Antibody substitutions against a gammaproteobacterial DNA-binding protein

The target is a DNA-binding protein from Gammaproteobacteria, possibly a single domain of it: MQLSSAAVDLPISHSPLLTLAELAKLLSRSPQGLRVSISANTEFGAALRRAKVKMGRRIYFKRTLIYQLIDDSTGR

The starting design is an antibody Fv: VH: QVQLVQSGAELKKPGSSVKVSCKASGYTFTSHAMNWVKQAPGQGLEWIGRIKPSNGNTHYNQDFKDKATLTVDKSTNTAYMELSSLRSEDTAVYYCARAYYIGFSDWGQGTLVTVSS VL: DIQMTQSPSTLSASVGDRVTITCKASENVGLLLSWYQQKPGKAPKLLIYGASMLQTGVPSRFSGSGSGTDFTLTISSLQPDDFATYYCGQIRGGSFTFGQGTKVEVK

Folding the sequences together gives this model.
């Protein structure tokens, strides 16, 4: 069992990946609004793309990278 | 084991300034934002602001933007908060707290700053 | 600015009671809510993050629920170690706001 610094403190039973719908709920955003943000040429969009994982037709987001994005927010 | 050790209590006069330190150990200092929190005697918790140690970027509660200045020294793994133009209402315990994945998982022991005539 | 309102401000309880504390946000904060316990003279301690995720080392009698604007911390069977003040906090949009606190005291 290996816990990386990016995954430390997460219960093993919790998914390391967020669906778009789960991310939308987490952030109080619409799924469509997030799709626009992912495509945007902004720092927020770039951070979302770094967290994104594509598995077939589905997209997911690495939970710990999303959490770190939130922790580091400066309101910009 | 993560540790945040704060500087000792301060007794200050109105109009002066104070700089509180928070020395971090047990994790990569530049990887996680450091936050500061005020608790006046008998009162609740009030967020002051945060600093990202890797680049020095800050975000302040608007109520503290003219009161507090947050800095870091990466060579000593130490965060600082300076309070300017001290007044009696600045008397409080001040905490540093590390953000670790959407929660303040680790806190310093607190620093009492007392401002009296 | 997002305001966080806790209720009740104070409650008296006995060991073994089920305790429920609520936190209401003035705006939708999604799941970006955490709960903290504080005892006199001590720093706060994180209990719950992400509205419902139990922090490592926190007893399972603590649970969090809710999303959006209405959140609840529940202690299923109050223990002597649980008499303390509890705070919620939110981090939507980069700013952090605490609720005013709920003191749980001996009946």
């Amino acid at each position: 069992m290996q816990l990386s610094s990016a995954a430390v403190d997460l219960p093993i039973s919790h998914s390391p990946l967020l669906t778009l719908a789960e991310l939308a709920k987490l952030l109080s955003r619409s799924p469509q609004g997030l799709r626009v943000s992912i495509s945007a040429n902004t720092e927020f969009g770039a951070a979302l793309r770094r967290a994104k994982v594509k598995m077939g037709r589905r997209i997911y987001f690495k939970r710990t990278l999303i959490y770190q994005l939130i922790d580091d927010s400066t309101g910009r | 084991q993560v540790q945040l050790v704060q500087s000792g209590a301060e007794l200050k006069k109105p109009g002066s300034s104070v700089k509180v330190s928070c020395k971090a150990s047990g994790y990569t200092f530049t990887s996680h934002a450091m936050n500061w929190v005020k608790q006046a005697p008998g009162q609740g918790l009030e967020w002051i602001g945060r600093i990202k140690p890797s680049n020095g970027n800050t975000h302040y509660n608007q109520d503290f933007k003219d009161k507090a200045t947050l800095t870091v020294d990466k060579s000593t793994n130490t965060a600082y908060m300076e309070l300017s133009s001290l007044r009696s209402e600045d008397t409080a315990v001040y905490y540093c707290a590390r953000a670790y994945y959407i929660g303040f998982s680790d806190w310093g022991q607190g620093t009492l700053v007392t401002v009296s005539s | 600015d997002i305001q966080m309102t806790q209720s009740p401000s104070t409650l008296s309880a006995s060991v073994g009671d089920r305790v429920t504390i609520t936190c209401k946000a003035s705006e939708n904060v999604g799941l970006l809510l955490s709960w903290y316990q504080q005892k006199p003279g001590k720093a706060p301690k994180l209990l719950i993050y992400g509205a419902s995720m139990l922090q490592t080392g926190v007893p399972s009698r603590f649970s969090g629920s809710g999303s959006g604007t209405d959140f609840t911390l529940t202690i299923s069977s109050l223990q002597p170690d649980d008499f303390a003040t509890y705070y919620c906090g939110q981090i939507r949009g980069g700013s952090f706001t605490f609720g005013q606190g709920t003191k749980v005291e001996v009946k």

Numbering is sequential along each chain. Antibody residues are marked heavy or light, and unmarked residues belong to the target. All structures and changes in binding are computed, and none has been checked by measurement.

The site includes helical residues K25 to L27, the helical stretch from Y67 to S73, and loop residues such as H14, S28 and the tail from T74 to R76. At the start, the heavy chain lies against Y67, D71 and D72, with a salt bridge from heavy K52 to D72. The light chain covers L26, S28 and I70. Each mutant is built on the best design so far, called the parent, and compared with it.

What happens with heavy Y101I in CDR-H3 and light G30F in CDR-L1?

Result: a large predicted loss. The isoleucine keeps the tyrosine's contact with Y67 and backbone hydrogen bond to D71, but no longer reaches T64 or Q68. The phenylalanine presses against K25 and L26, which glycine only grazes. The antibody shifts and the D72 salt bridge breaks, perhaps to accommodate the new ring. The starting design remains the parent.

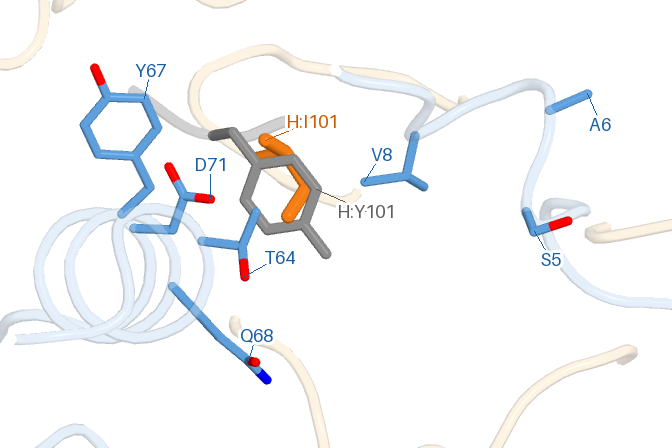
Heavy Y101I near T64, Y67, Q68 and D71, with the old side chain gray, the new one orange and target residues blue. Each close-up shows one of several predicted models, with close polar atoms joined by dashes; only those that persist from model to model count as bonds in the text.

How does heavy Y101M fare together with light N28T in CDR-L1 and light G94L in CDR-L3?

Result: the combination is predicted to boost binding. Methionine keeps Y67 and the D71 bond while giving up T64 and Q68, so those lost contacts alone are unlikely to explain the previous mutant. Threonine still hydrogen-bonds to S28, though no longer through its backbone. Leucine rests against R76, where glycine offered no side chain, and light L32 now reaches L27. Added packing may be the benefit, but no substitution is isolated. All three pass into the new parent.

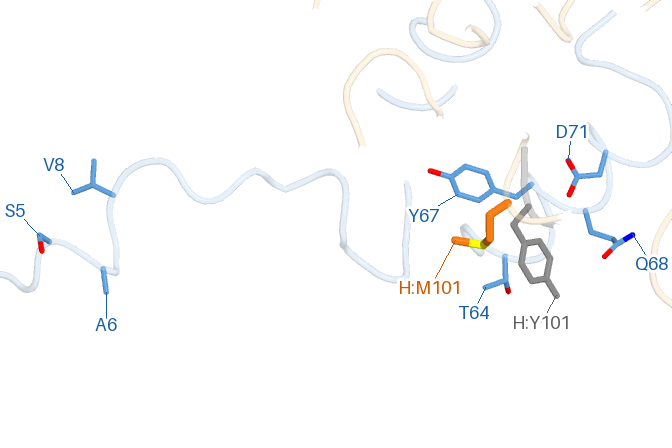
Heavy Y101M beside T64, Y67, Q68 and D71.

Suppose we make light T28N, with light R92K and G93D in CDR-L3?

Result: this mutant scores far below the parent. In the parent, light R92 hydrogen-bonds to the backbone of L27 and S28, while its own backbone binds T74, G75 and R76. Lysine retains only a bond to S28. Aspartate loses the glycine's backbone bond to T74, and asparagine touches S28 without bonding to it. This thinned network probably explains the drop, and the parent stays.

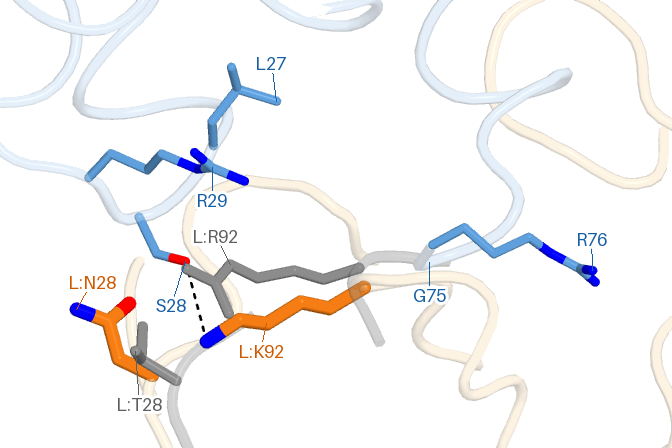
Light R92K and T28N with L27, S28, R29, G75 and R76.

And if light T28N is paired with heavy A99P in CDR-H3?

Result: the pair is expected to hurt badly and is dropped. Proline lies against D71 as alanine does, and asparagine bonds to S28 through its backbone instead of its side chain. Light R92 loses its bond to the S28 backbone. These modest changes hardly explain so large an effect, though proline might strain the loop.

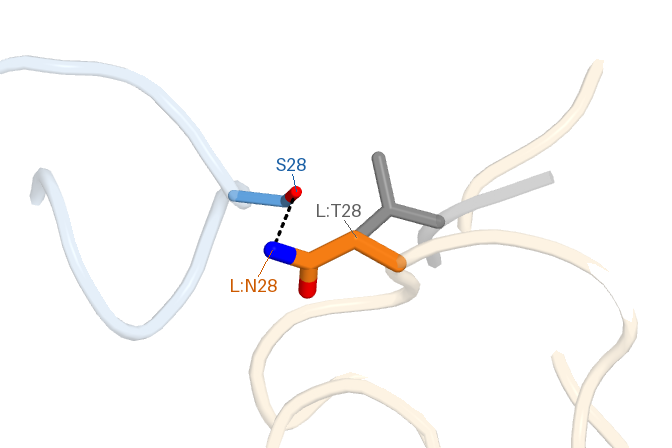
Light T28N next to S28.

What about light I91L and R92K, neighbors in CDR-L3?

Result: the prediction is about level, so the parent is kept. Leucine preserves the contact with I70 and the backbone bond to G75, but lets go of T74. Lysine gives up the arginine's bonds to L27 and S28, yet lies against L27 and G75 and keeps the backbone bond to R76. Arginine is therefore replaceable in this setting, perhaps because the loop still holds the target's tail.

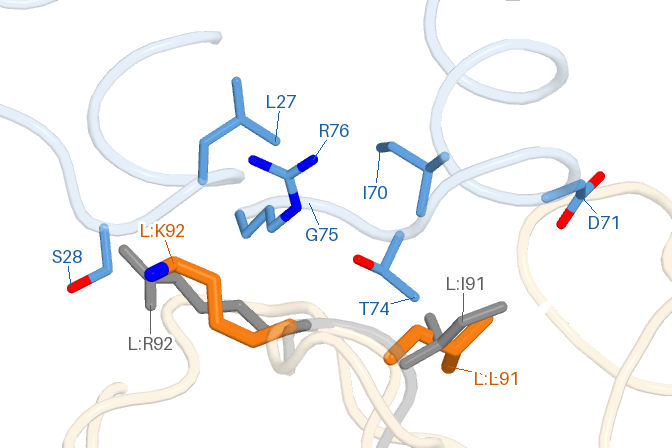
Light R92K and I91L among L27, S28, I70 and T74 to R76.

How does CDR-L1 respond to light G30D, L31W and L32I?

Result: a steep predicted loss, and none is kept. The parent's light L31 nestles against K25 and L26 and pairs backbone to backbone with L26. Tryptophan abandons all of this and only brushes residues such as P11 and Y67. Isoleucine keeps L26 but exchanges L27 and I70 for Y67, while aspartate finds no stable partner. The antibody moves, suggesting that the remodelled loop fits this hydrophobic patch poorly.

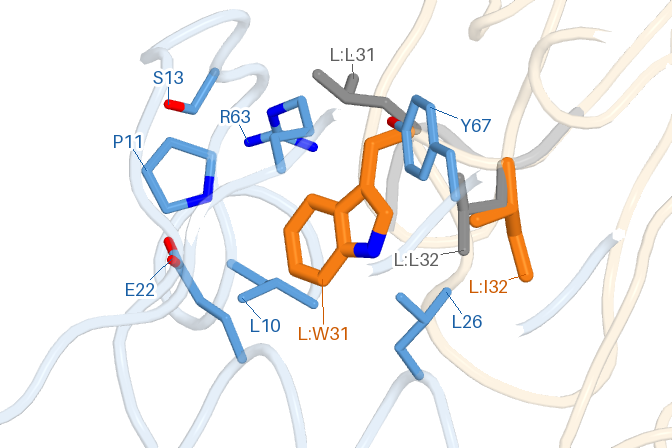
Light L31W and L32I near P11, S13, L26, R63 and Y67, with the old binder laid onto the new pose.

Where do heavy A33N in CDR-H1 and light I91N and R92Y lead?

Result: they come out far behind in the prediction. Heavy N33 adds a hydrogen bond to the D71 backbone, which alanine scarcely reaches. Polar light N91, however, loses the packing on I70 and the bond to G75. Tyrosine stays with L27 and S28 but releases the tail. The new bonding apparently cannot offset these losses, and the parent stands.

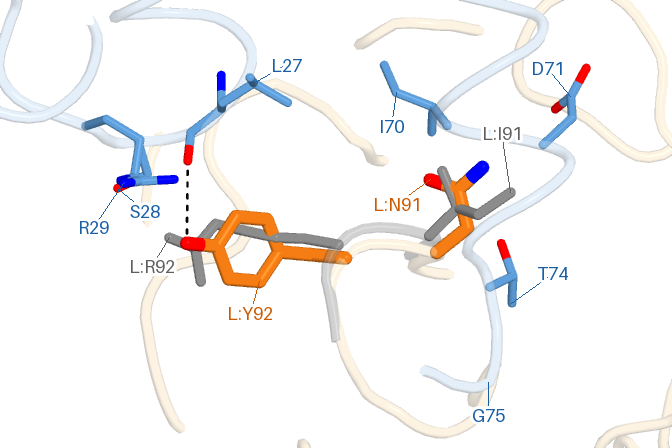
Light R92Y and I91N with L27, S28, I70, T74 and G75.

What follows from heavy A33Y with light L31W and R92Y?

Result: a large predicted loss, with no reliable model of the complex, so new contacts cannot be read. Aromatic rings replace a small residue beside D71 and D72, the leucine on L26 and the arginine spanning S28 and the tail. Crowding is plausible but unproven. The mutant is set aside.

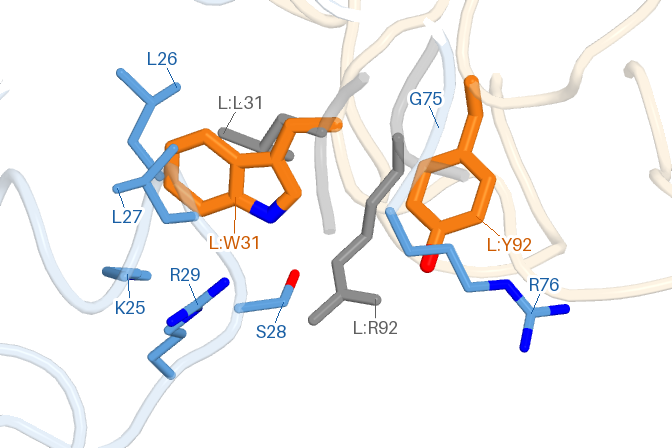
Light R92Y and L31W with K25 to R29, G75 and R76.

What does heavy A33P do alongside the framework substitution light Y49F?

Result: this mutant scores above the parent and replaces it. Proline's compact ring settles against D71 and D72, closing a gap left by alanine, and may also stiffen CDR-H1. Phenylalanine only skims Y67, as tyrosine does. The contacts point toward proline, but neither substitution is tested alone, and both carry forward.

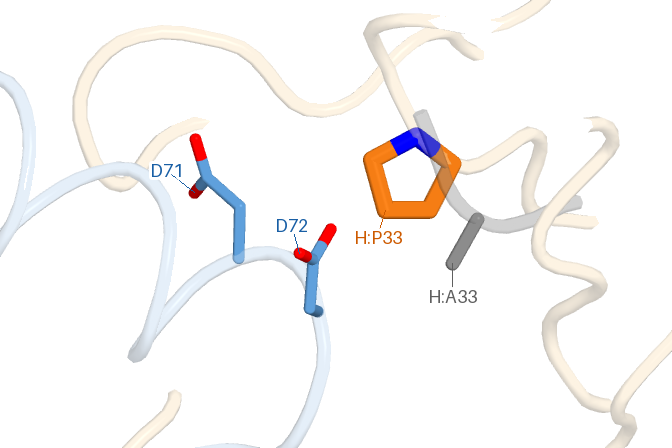
Heavy A33P beside D71 and D72.

Now take heavy P33F, heavy Y100H in CDR-H3 and light G30L: what changes?

Result: they are predicted to diminish binding sharply, and no dependable pose emerges. Phenylalanine may be too large for proline's place against D71 and D72. Heavy Y100 and light G30 have little target contact in the parent, so they might matter through loop shape. The parent is unchanged.

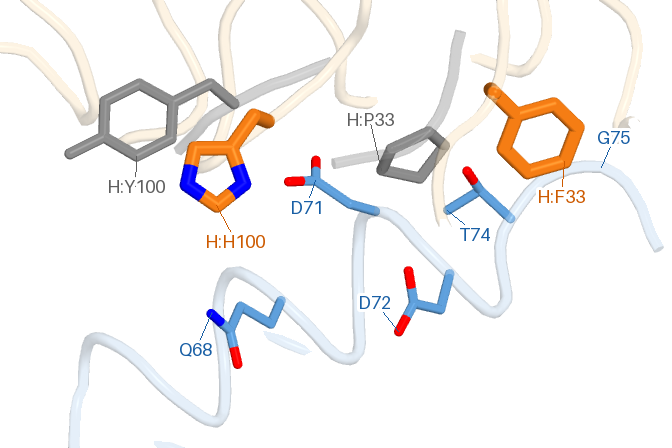
Heavy P33F and Y100H near Q68, D71, D72, T74 and G75.

How about light G30S, with light S52D and M53V in CDR-L2?

Result: the set scores far below the parent and is discarded. Serine gains contact with L26, aspartate hydrogen-bonds to H14, and valine touches P11 as well as methionine's partner H14. Yet the antibody shifts and light T28 leaves S28. New contacts at the edge seem to come at the expense of established ones.

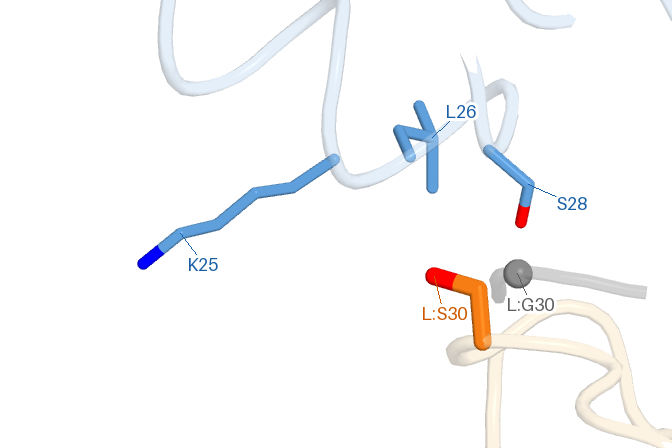
Light G30S beside K25, L26 and S28.

What is the effect of light L31I and S52N?

Result: a large predicted loss, so neither is adopted. Isoleucine still touches L26 but loses K25 and the backbone pairing. Asparagine merely grazes P11 and I12, much as serine grazes L10. The pose moves, and light T28 again leaves S28. Isoleucine branches closer to the backbone than leucine, so shape may matter here as well as hydrophobicity.

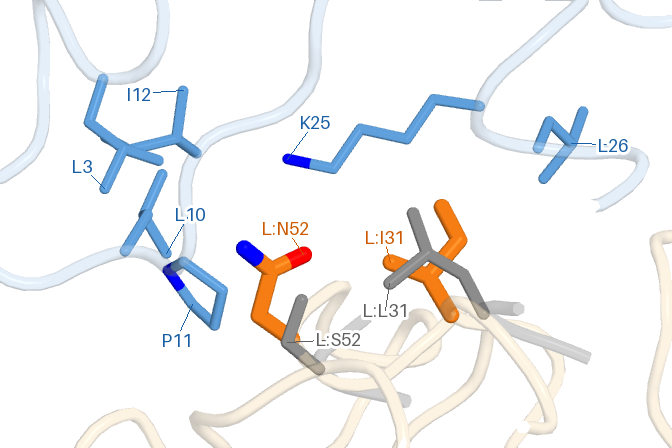
Light L31I and S52N with L10, P11, I12, K25 and L26.

What do we get from light L31E, S52Y and R92L?

Result: this trio is expected to hurt greatly and goes no further. Glutamate preserves leucine's contacts and adds a salt bridge to K25, while tyrosine makes no lasting contact. Light L92 loses the arginine's hydrogen bonds, and light I91 and G93 lose their backbone bonds to the tail too. That release probably outweighs both the salt bridge and the removal of a positive charge near R29.

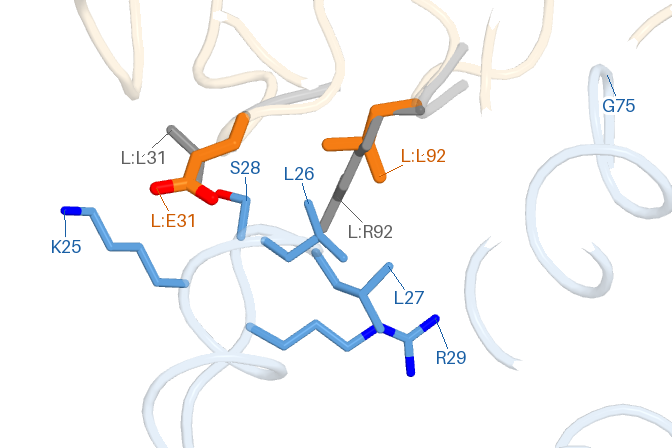
Light R92L and L31E with K25 to R29 and G75.

How do heavy A99S and M101Y in CDR-H3 compare with the parent?

Result: they come out behind in the prediction and are not kept. Serine touches D71 as alanine does, and the restored tyrosine regains T64 and Q68. Elsewhere, heavy P33 loses D72, heavy R50 loses S73, and light I91 loses its bond to G75. The extra reach brings no net benefit here, although serine may bear the blame.

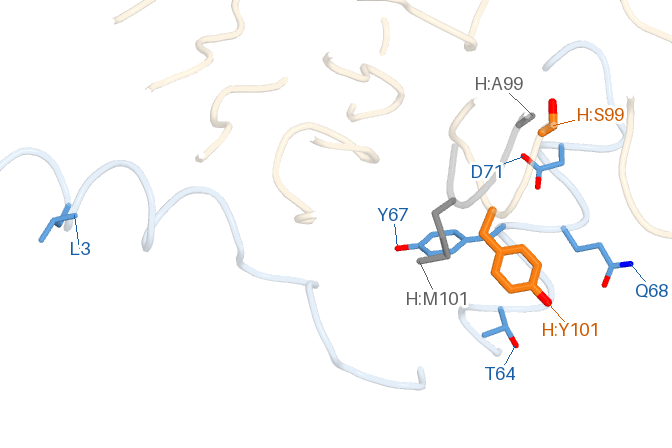
Heavy M101Y and A99S near T64, Y67, Q68 and D71.

What comes of heavy Y100N with light L31Y and L94Y?

Result: a severe predicted loss, without a trustworthy pose. Tyrosines replace the leucines resting on L26 and R76, and asparagine removes a ring that scarcely touches D71. Either bulk or an altered loop could be responsible. The parent stays.

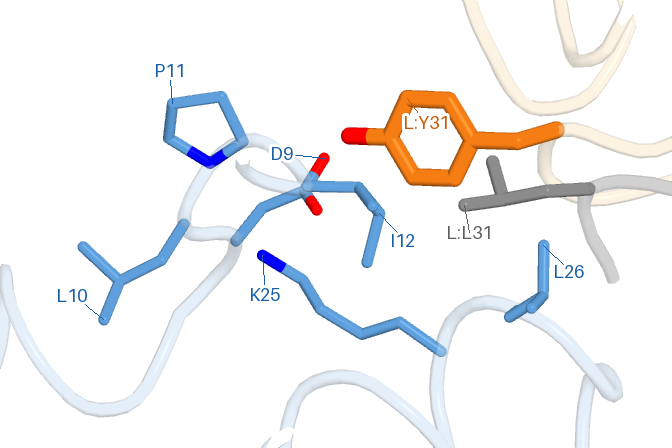
Light L31Y near D9 to I12, K25 and L26.

And what of heavy I102M in CDR-H3 with light G30S?

Result: the pair is predicted to diminish binding greatly and is not adopted. The complex is again too uncertain to read. The parent's heavy I102 sits against Y67 and I70 and bonds to D71 through its backbone, and flexible methionine may fill that space less well. Serine could equally be responsible, since every mutant replacing light G30 falls far behind.

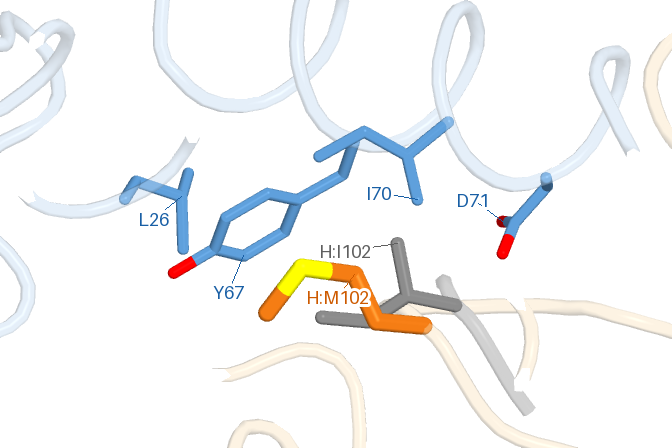
Heavy I102M with L26, Y67, I70 and D71.

The best design overall carries heavy A33P and Y101M with light N28T, Y49F and G94L. It scores above the start and has a confidently modelled interface: VH: QVQLVQSGAELKKPGSSVKVSCKASGYTFTSHPMNWVKQAPGQGLEWIGRIKPSNGNTHYNQDFKDKATLTVDKSTNTAYMELSSLRSEDTAVYYCARAYMIGFSDWGQGTLVTVSS VL: DIQMTQSPSTLSASVGDRVTITCKASETVGLLLSWYQQKPGKAPKLLIFGASMLQTGVPSRFSGSGSGTDFTLTISSLQPDDFATYYCGQIRGLSFTFGQGTKVEVK

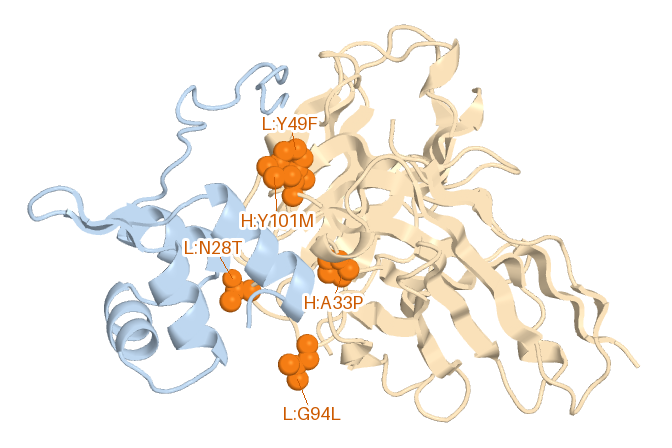
The final complex, with the target pale blue, the binder pale orange and side chains that differ from the start as orange spheres.

So what does this target want from a binder? The predictions favor aliphatic side chains on the patch formed by L26, L27, Y67 and I70: leucines at light 31 and 32, isoleucine or leucine at light 91, and methionine and isoleucine at heavy 101 and 102. Around D71 and D72, they favor compact heavy P33 and A99, backbone hydrogen bonds from CDR-H3, and the positive charge of heavy K52.

They also favor light T28 bonding to S28 and a CDR-L3 backbone that holds T74 to R76, with light G93, light L94, and arginine or possibly lysine at light 92.

The changes to avoid, on these predictions, are aromatic rings at heavy 33 or light 31, replacement of light G30, and added contacts that come with releasing S28 or the tail. Because every mutant combines substitutions, these preferences for individual positions remain inferences.